Designing a minibinder against a GreA/GreB family elongation factor

The target is a GreA/GreB family transcription elongation factor from Bacteroidota. Its binding site spans helices, strands and loops, with aromatic and aliphatic side chains interspersed with charged ones.

Target sequence: MNNTLNPVILGKDDFKLLKQFAQTFPDNNSSETMSLAYELNRAVVVEDNELPAGSIRLNSYVKVRETTTNKEMAFSIVMPKDADIAKQRISILTPMGAALIGLCKGETVEWKMPAGIRRFKILDVWYDQEQKNS

The starting design is an 87-residue minibinder that meets this site mainly through two helices.

Starting sequence: MDLREKLEYLIELARRLIERMDKLDPDADDYEWLKYNLIDEMGAIVGMAEAVLREARRRGVGREYREQLEKLVEELKEIIEELRRRQ

In silico complex, binder last:
């Protein structure tokens, strides 16, 4: 299941940054539904102050629950240069990072793993208004 | 960025992934999940590097420059293979 029933909503600043990255580093070998390019193509872009409450933005801290195991995980979604997997900063390049960007608290997303498709429910989203410059 | 600069950036990302893999805690509840996300990111980096080579061929860049780009992609793939072998 991809996330086509839930709109992807991105603020202008995030969209501009992500689009520029995707244009610089295209992945022409992939037509996968969890790619960054796929999510950007379906995104609705709004002003940053018009983002819905609970929207996942770059540098948002996200808590999810994997439905098969009921395990909860928490991490930030960041640009690749800021990734630090030991600090749970997940690159936007990962299928999970790309699938979550622009979604909201309460939605369910699928992530493809070697052992099969995993489903995650977005439990909480936090965003610091004093966001870091990259 | 020119094509060489793009590949050098991707190589730097690959080296950073090796460093972060070494710091994963194998006893943490989220170890396998974090490890799989890192492996997925490695695949994306290789795909982007291969796209640079396809663009170089599409543009018809000179043979010497194409061979330099090919060596950089080989370097990147060797970094990724070493990371995969550590698992």
């Amino acid at each position: 299941m991809n996330n086509t029933l839930n709109p992807v909503i991105l603020g202008k600043d995030d969209f501009k940054l992500l689009k520029q990255f995707a244009q610089t580093f295209p992945d022409n070998n992939s037509s996968e539904t969890m790619s960054l390019a796929y999510e950007l193509n379906r995104a609705v872009v709004v002003e940053d102050n018009e983002l819905p409450a609970g929207s996942i933005r770059l540098n948002s801290y996200v808590k999810v629950r994997e439905t098969t195991t009921n395990k909860e995980m928490a991490f930030s979604i960041v640009m690749p240069k800021d990734a630090d997997i030991a600090k749970q900063r997940i690159s936007i390049l990962t299928p999970m990072g790309a699938a979550l960007i622009g979604l909201c608290k309460g939605e369910t997303v699928e992530w493809k793993m070697p052992a099969g498709i995993r489903r995650f429910k977005i439990l909480d989203v936090w965003y610091d208004q004093e966001q870091k410059n990259s | 960025m020119d094509l060489r600069e793009k590949l050098e950036y991707l190589i730097e990302l690959a080296r950073r992934l090796i460093e972060r893999m070494d710091k994963l805690d194998p006893d943490a509840d989220d170890y396998e999940w974090l490890k799989y996300n890192l492996i997925d990111e490695m695949g994306a980096i290789v795909g982007m590097a291969e796209a640079v080579l396809r663009e170089a061929r599409r543009r018809g860049v000179g043979r010497e420059y194409r061979e330099q780009l090919e060596k950089l992609v080989e370097e990147l793939k060797e970094i990724i293979e070493e990371l995969r072998r550590r698992q």

All structures and outcomes described here are model predictions, and none has been checked by experiment. Each variant makes one change to the template, the best design so far, and is compared with it.

The first change, Y9D, replaces a tyrosine in binder helix 1 that rests against target F25. The variant is a poorer predicted binder. Its pose is too uncertain to assign contacts, but a short, charged aspartate is probably a poor partner for a phenyl ring.

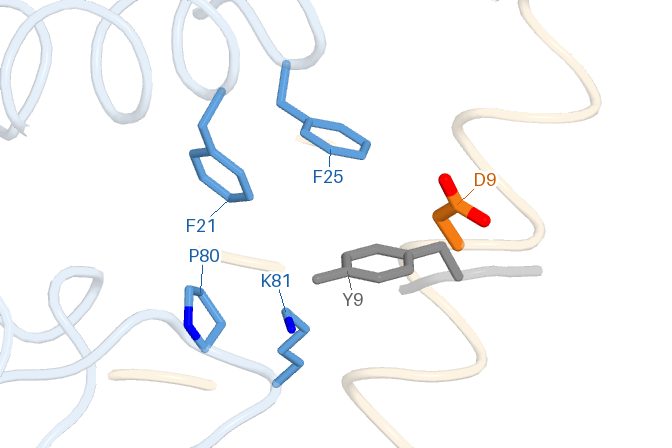
Y9D is shown with the old side chain in gray, the new one in orange, and target F21, F25, P80 and K81 in blue. Throughout, dashed lines are the polar contacts of just the one model drawn; a bond that most other predictions lack is treated as absent in the text.

L10F alters the neighboring leucine, which also lies against target F25. This gives a much poorer predicted binder, again without a reliable pose. One possibility is that the rigid ring cannot fit the space that leucine occupies.

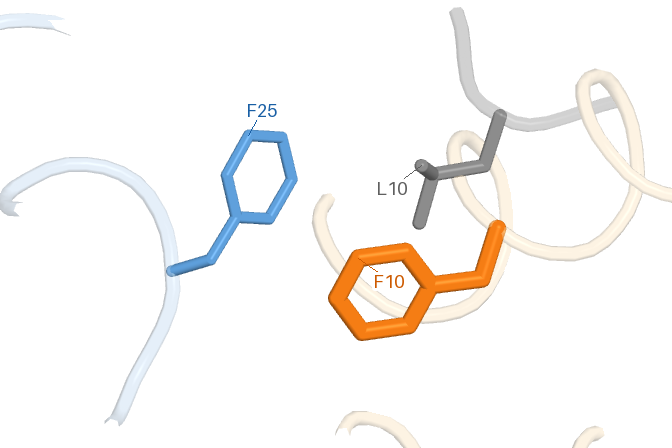
L10F is shown beside target F25.

One turn along helix 1, L13E replaces a leucine that contacts target P80. The result is a poorer predicted binder. Glutamate only grazes target P80 and K81, suggesting that it gives up nonpolar contact with proline without gaining a useful charge pair.

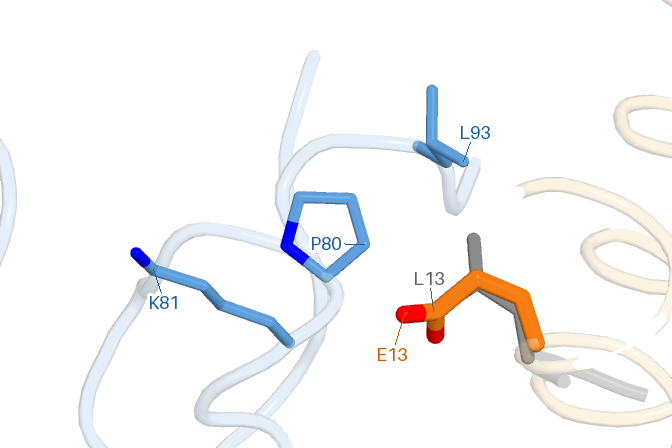
L13E is shown with target P80, K81 and L93.

In helix 2, W33E replaces a tryptophan that covers a hydrophobic patch formed by target M73, F75, I90, M96, W111 and F120. The variant is a comparable predicted binder and is not kept. Glutamate forms salt bridges with target K71 and R118 and touches M73 and M113, while binder N37 gains contact with target M96. Charge pairing at the rim of the patch may offset the lost packing.

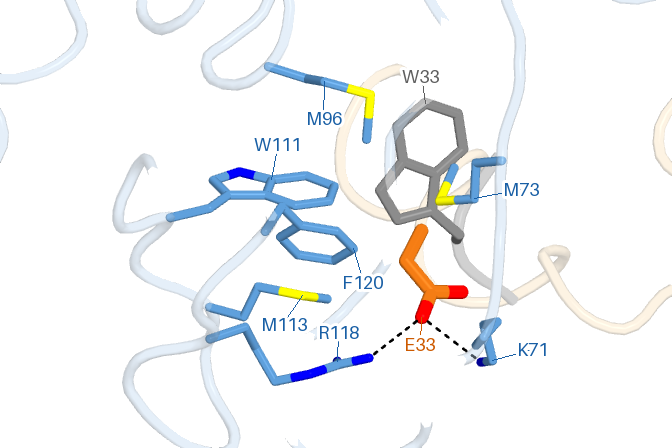
W33E is shown with target K71, M73, W111, M113 and R118.

D29E lengthens a binder loop residue that just brushes target K71. Predicted binding is essentially unchanged. Glutamate makes the same marginal contact, so its extra reach seems to add little.

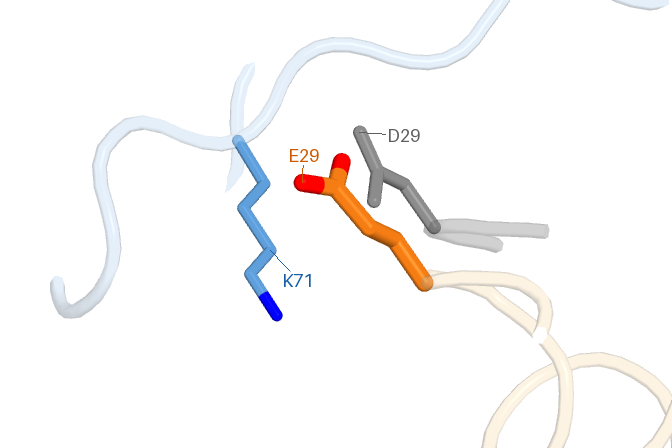
D29E is shown beside target K71.

Y9H puts a different ring in place of the tyrosine against target F25. This is a poorer predicted binder. Histidine still contacts F25, so the contacts do not explain the loss, although a smaller, more polar ring may pack less favorably.

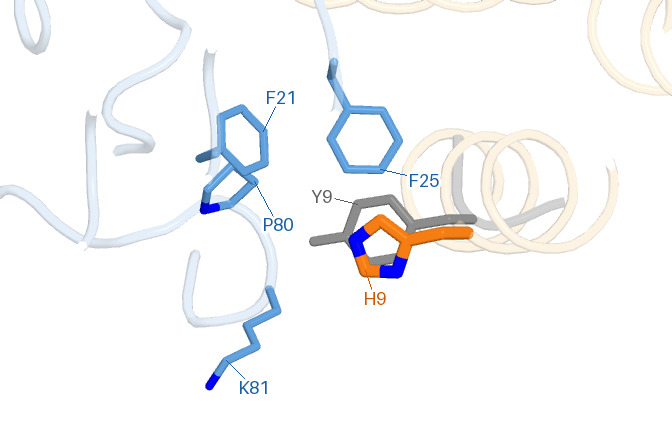
Y9H is shown with target F21, F25, P80 and K81.

W33F exchanges the tryptophan on the target's hydrophobic patch for phenylalanine. The variant is a better predicted binder and becomes the template. The new ring retains target M73, F75, M96, W111 and F120, giving up only I90, and binder N37 gains hydrogen bonds to target T94 and the M96 backbone. The smaller ring may let helix 2 settle more comfortably while still covering the patch.

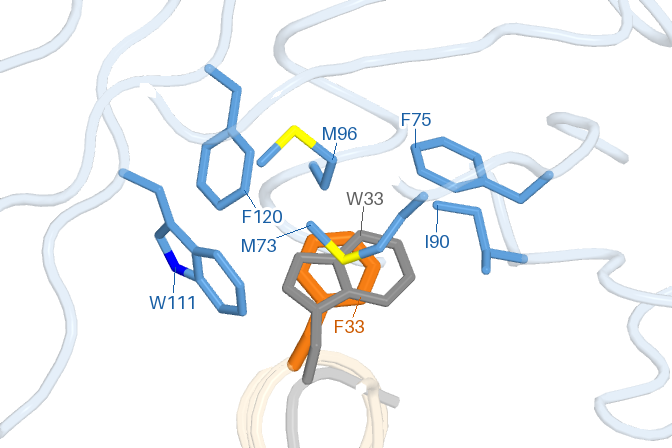
W33F is shown with target M73, F75, I90, M96, W111 and F120.

E41Q removes the charge from a helix 2 glutamate that hydrogen bonds to target S91 and lies against L93 and T94. It yields a similar predicted binder, and the template stands. Glutamine only skims target A83, S91 and T94. Meanwhile, binder R20 trades packing on target A83 and I85 for a D84 salt bridge and a hydrogen bond to the A83 backbone, which may compensate.

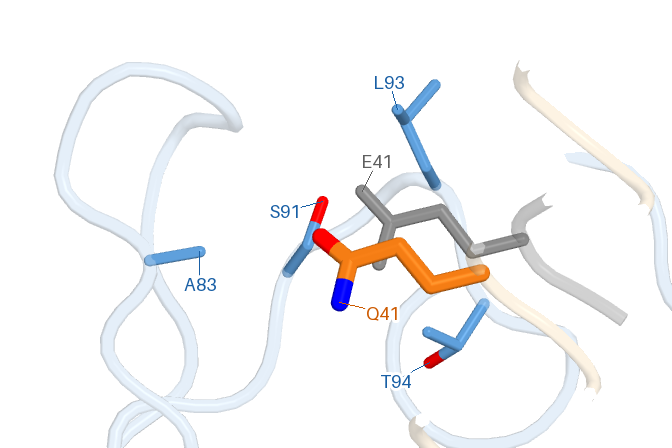
E41Q is shown with target A83, S91, L93 and T94.

Farther along helix 2, M48L replaces a methionine that spans target F25 and L93. A much poorer predicted binder results. Leucine keeps F25 but loses L93, and contacts shift elsewhere in the interface. The likely reason is reach, since a shorter, branched side chain cannot bridge the two residues as flexible methionine does.

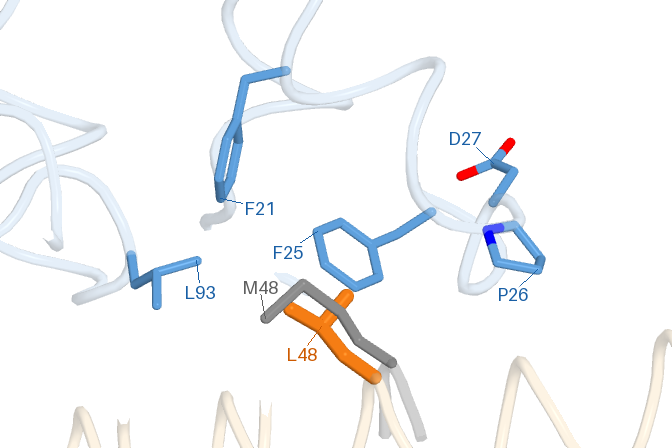
M48L is shown with target F21, F25 and L93.

Y9K places a positive charge where tyrosine meets target F25. The variant is a much poorer predicted binder. Lysine hardly reaches F25, and binder M1 loses its contact with that residue too. A slender, charged chain apparently cannot replace the broad face of the ring.

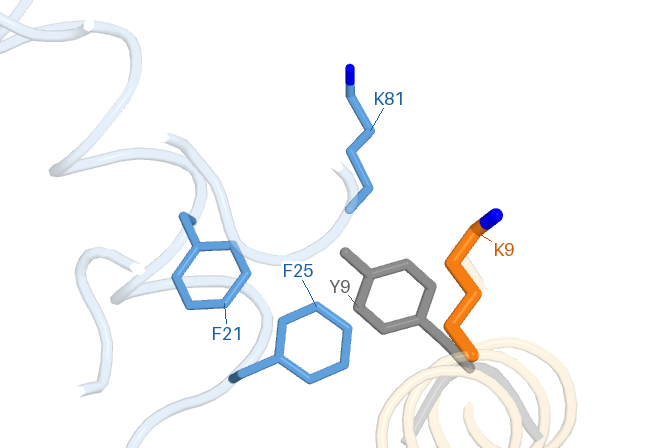
Y9K is shown with target F21, F25 and K81.

A44N enlarges a helix 2 alanine that lightly touches target L93. This makes a much poorer predicted binder, even though asparagine forms a hydrogen bond to the L93 backbone. Crowding a polar amide into a tight space and stripping away its water may cost more than the bond returns.

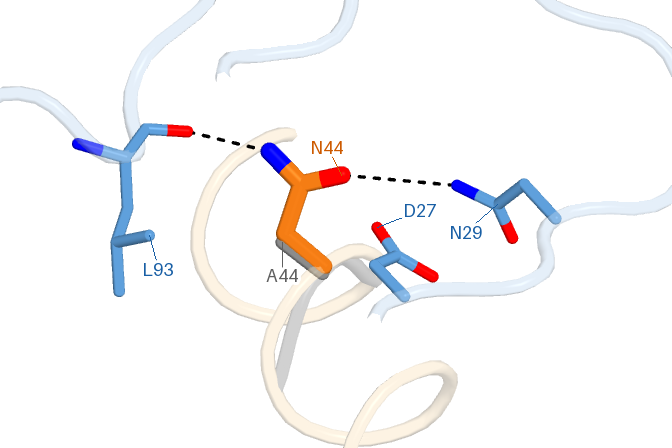
A44N is shown with target D27, N29 and L93.

K6S shortens a helix 1 lysine that lies across target T24 and F25 and hydrogen bonds to the T24 backbone. The variant is about as good a predicted binder as the template, which is retained. Serine keeps only the F25 contact. New packing by binder Y9 on target F21 and K81, and by binder R16 on K81, may balance the losses here and around target I85.

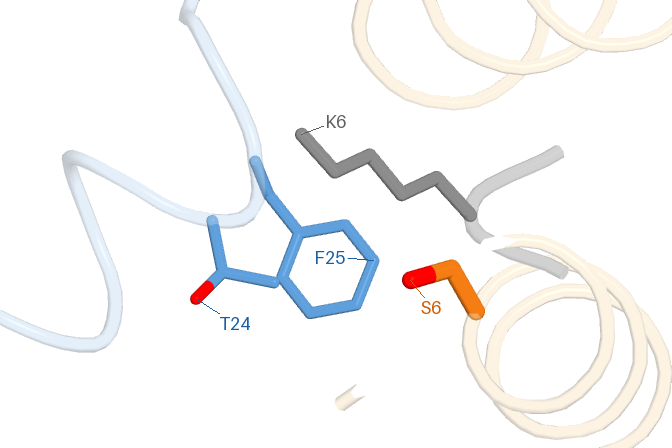
K6S is shown with target T24 and F25.

L34F replaces a helix 2 leucine whose packing partner is target I85. The variant is a much better predicted binder and becomes the template, carrying W33F with it. Phenylalanine keeps I85 and also reaches target F75, Q88 and I90. It probably fills space that leucine leaves open, extending the hydrophobic contact made by binder F33.

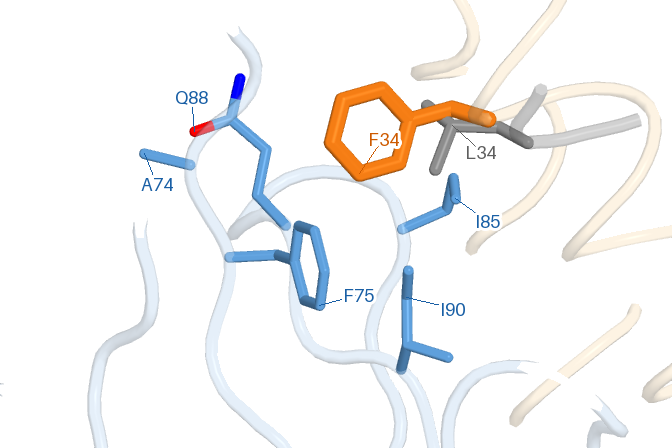
L34F is shown with target F75, I85, Q88 and I90.

Y9R replaces the tyrosine that, in this template, contacts both target F21 and F25. The outcome is a poorer predicted binder. Arginine holds F25 but not F21, and binder R20 loses its salt bridge to target D84. Together with aspartate, histidine and lysine, this suggests that the position prefers a large, uncharged aromatic ring.

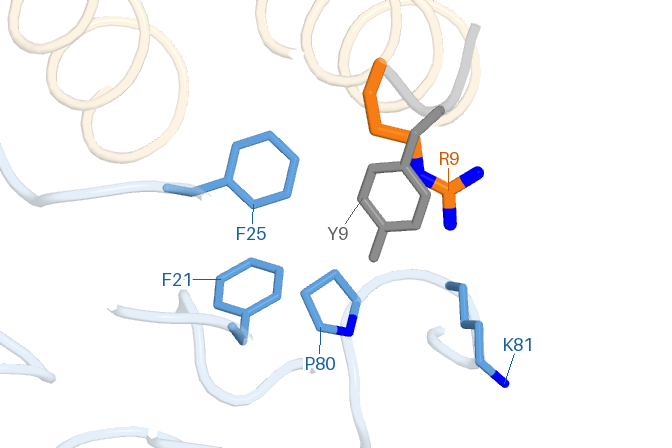
Y9R is shown with target F21, F25, P80 and K81.

F34V puts a small, branched residue in place of the ring against target F75, I85, Q88 and I90. This is a much poorer predicted binder. Valine reaches only I85, as leucine did, supporting the inference that this position needs size as well as hydrophobicity.

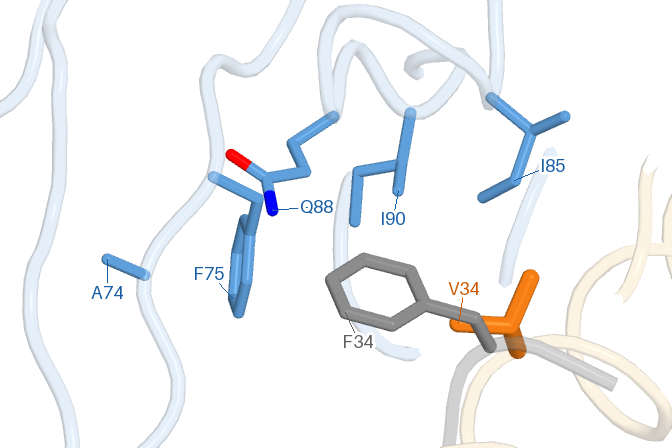
F34V is shown with target F75, I85, Q88 and I90.

R20Y replaces the helix 1 arginine that forms a salt bridge with target D84. The variant is an equivalent predicted binder and is not adopted. Tyrosine lies along target A83, D84 and I85, so broader packing on this loop may substitute for the charge pair.

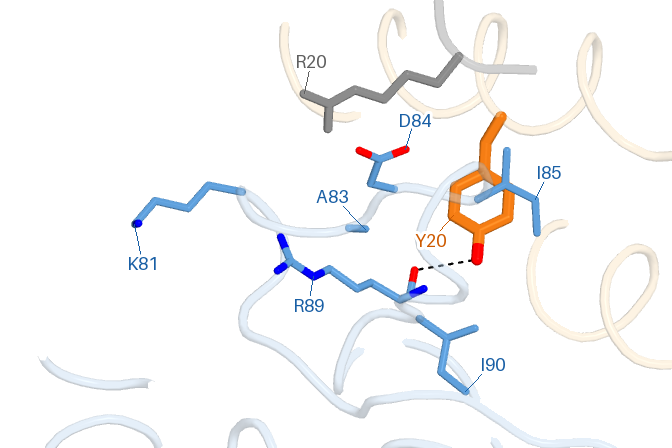
R20Y is shown with target A83, D84 and I85.

L24Q alters a binder loop leucine in slight contact with target I85. It produces a poorer predicted binder. Glutamine makes fuller contact with I85, but binder Y9 loses target F21 and binder E32 loses its packing on target M113. These shifts, or the placement of a polar amide against isoleucine, may be responsible.

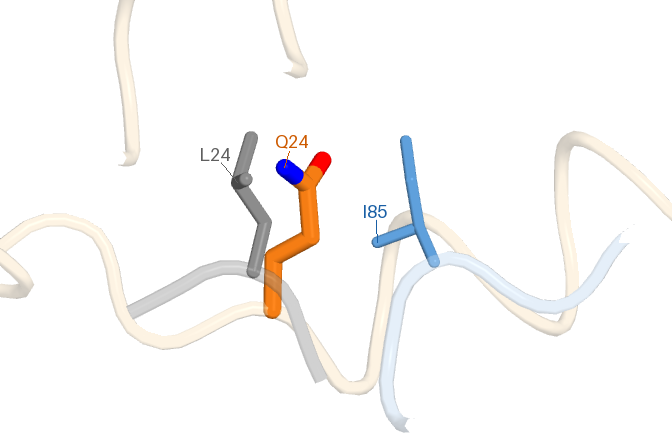
L24Q is shown beside target I85.

The best design therefore carries W33F and L34F. It is a much better predicted binder than the starting design, and its interface is modelled with confidence.

Final sequence: MDLREKLEYLIELARRLIERMDKLDPDADDYEFFKYNLIDEMGAIVGMAEAVLREARRRGVGREYREQLEKLVEELKEIIEELRRRQ

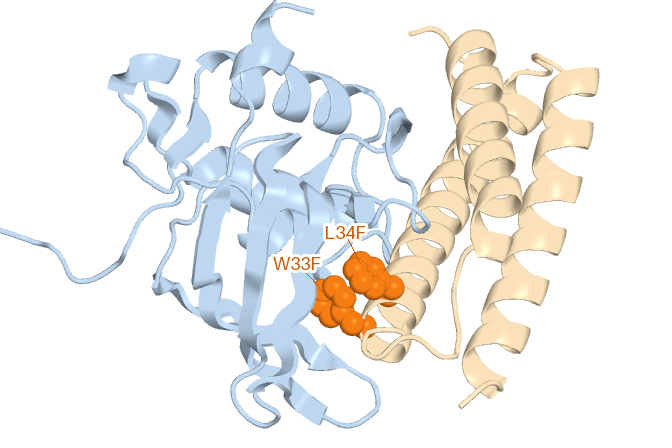
The final complex is shown with the target in pale blue, the binder in pale orange, and the side chains changed by W33F and L34F as orange spheres.

The predictions favor a binder that covers two hydrophobic regions of this target. In the first, phenylalanine at binder position 33 sits on target M73, F75, I90, M96, W111 and F120, while another at 34 reaches F75, I85, Q88 and I90. Tryptophan and glutamate do less well at 33, and the smaller leucine and valine do much less well at 34. The second region, around target F21, F25, P80 and L93, favors tyrosine at binder position 9, leucines at 10 and 13, a small alanine at 44 and a long, flexible methionine at 48.

Binder positions 6, 20, 29 and 41 each tolerate the one replacement tried, so their particular polar contacts appear less critical. The predictions argue against charged residues or histidine at 9, glutamate at 13, polar amides at 24 and 44, phenylalanine at 10 and leucine at 48. Even among nonpolar side chains, they favor a size and shape matched to each position.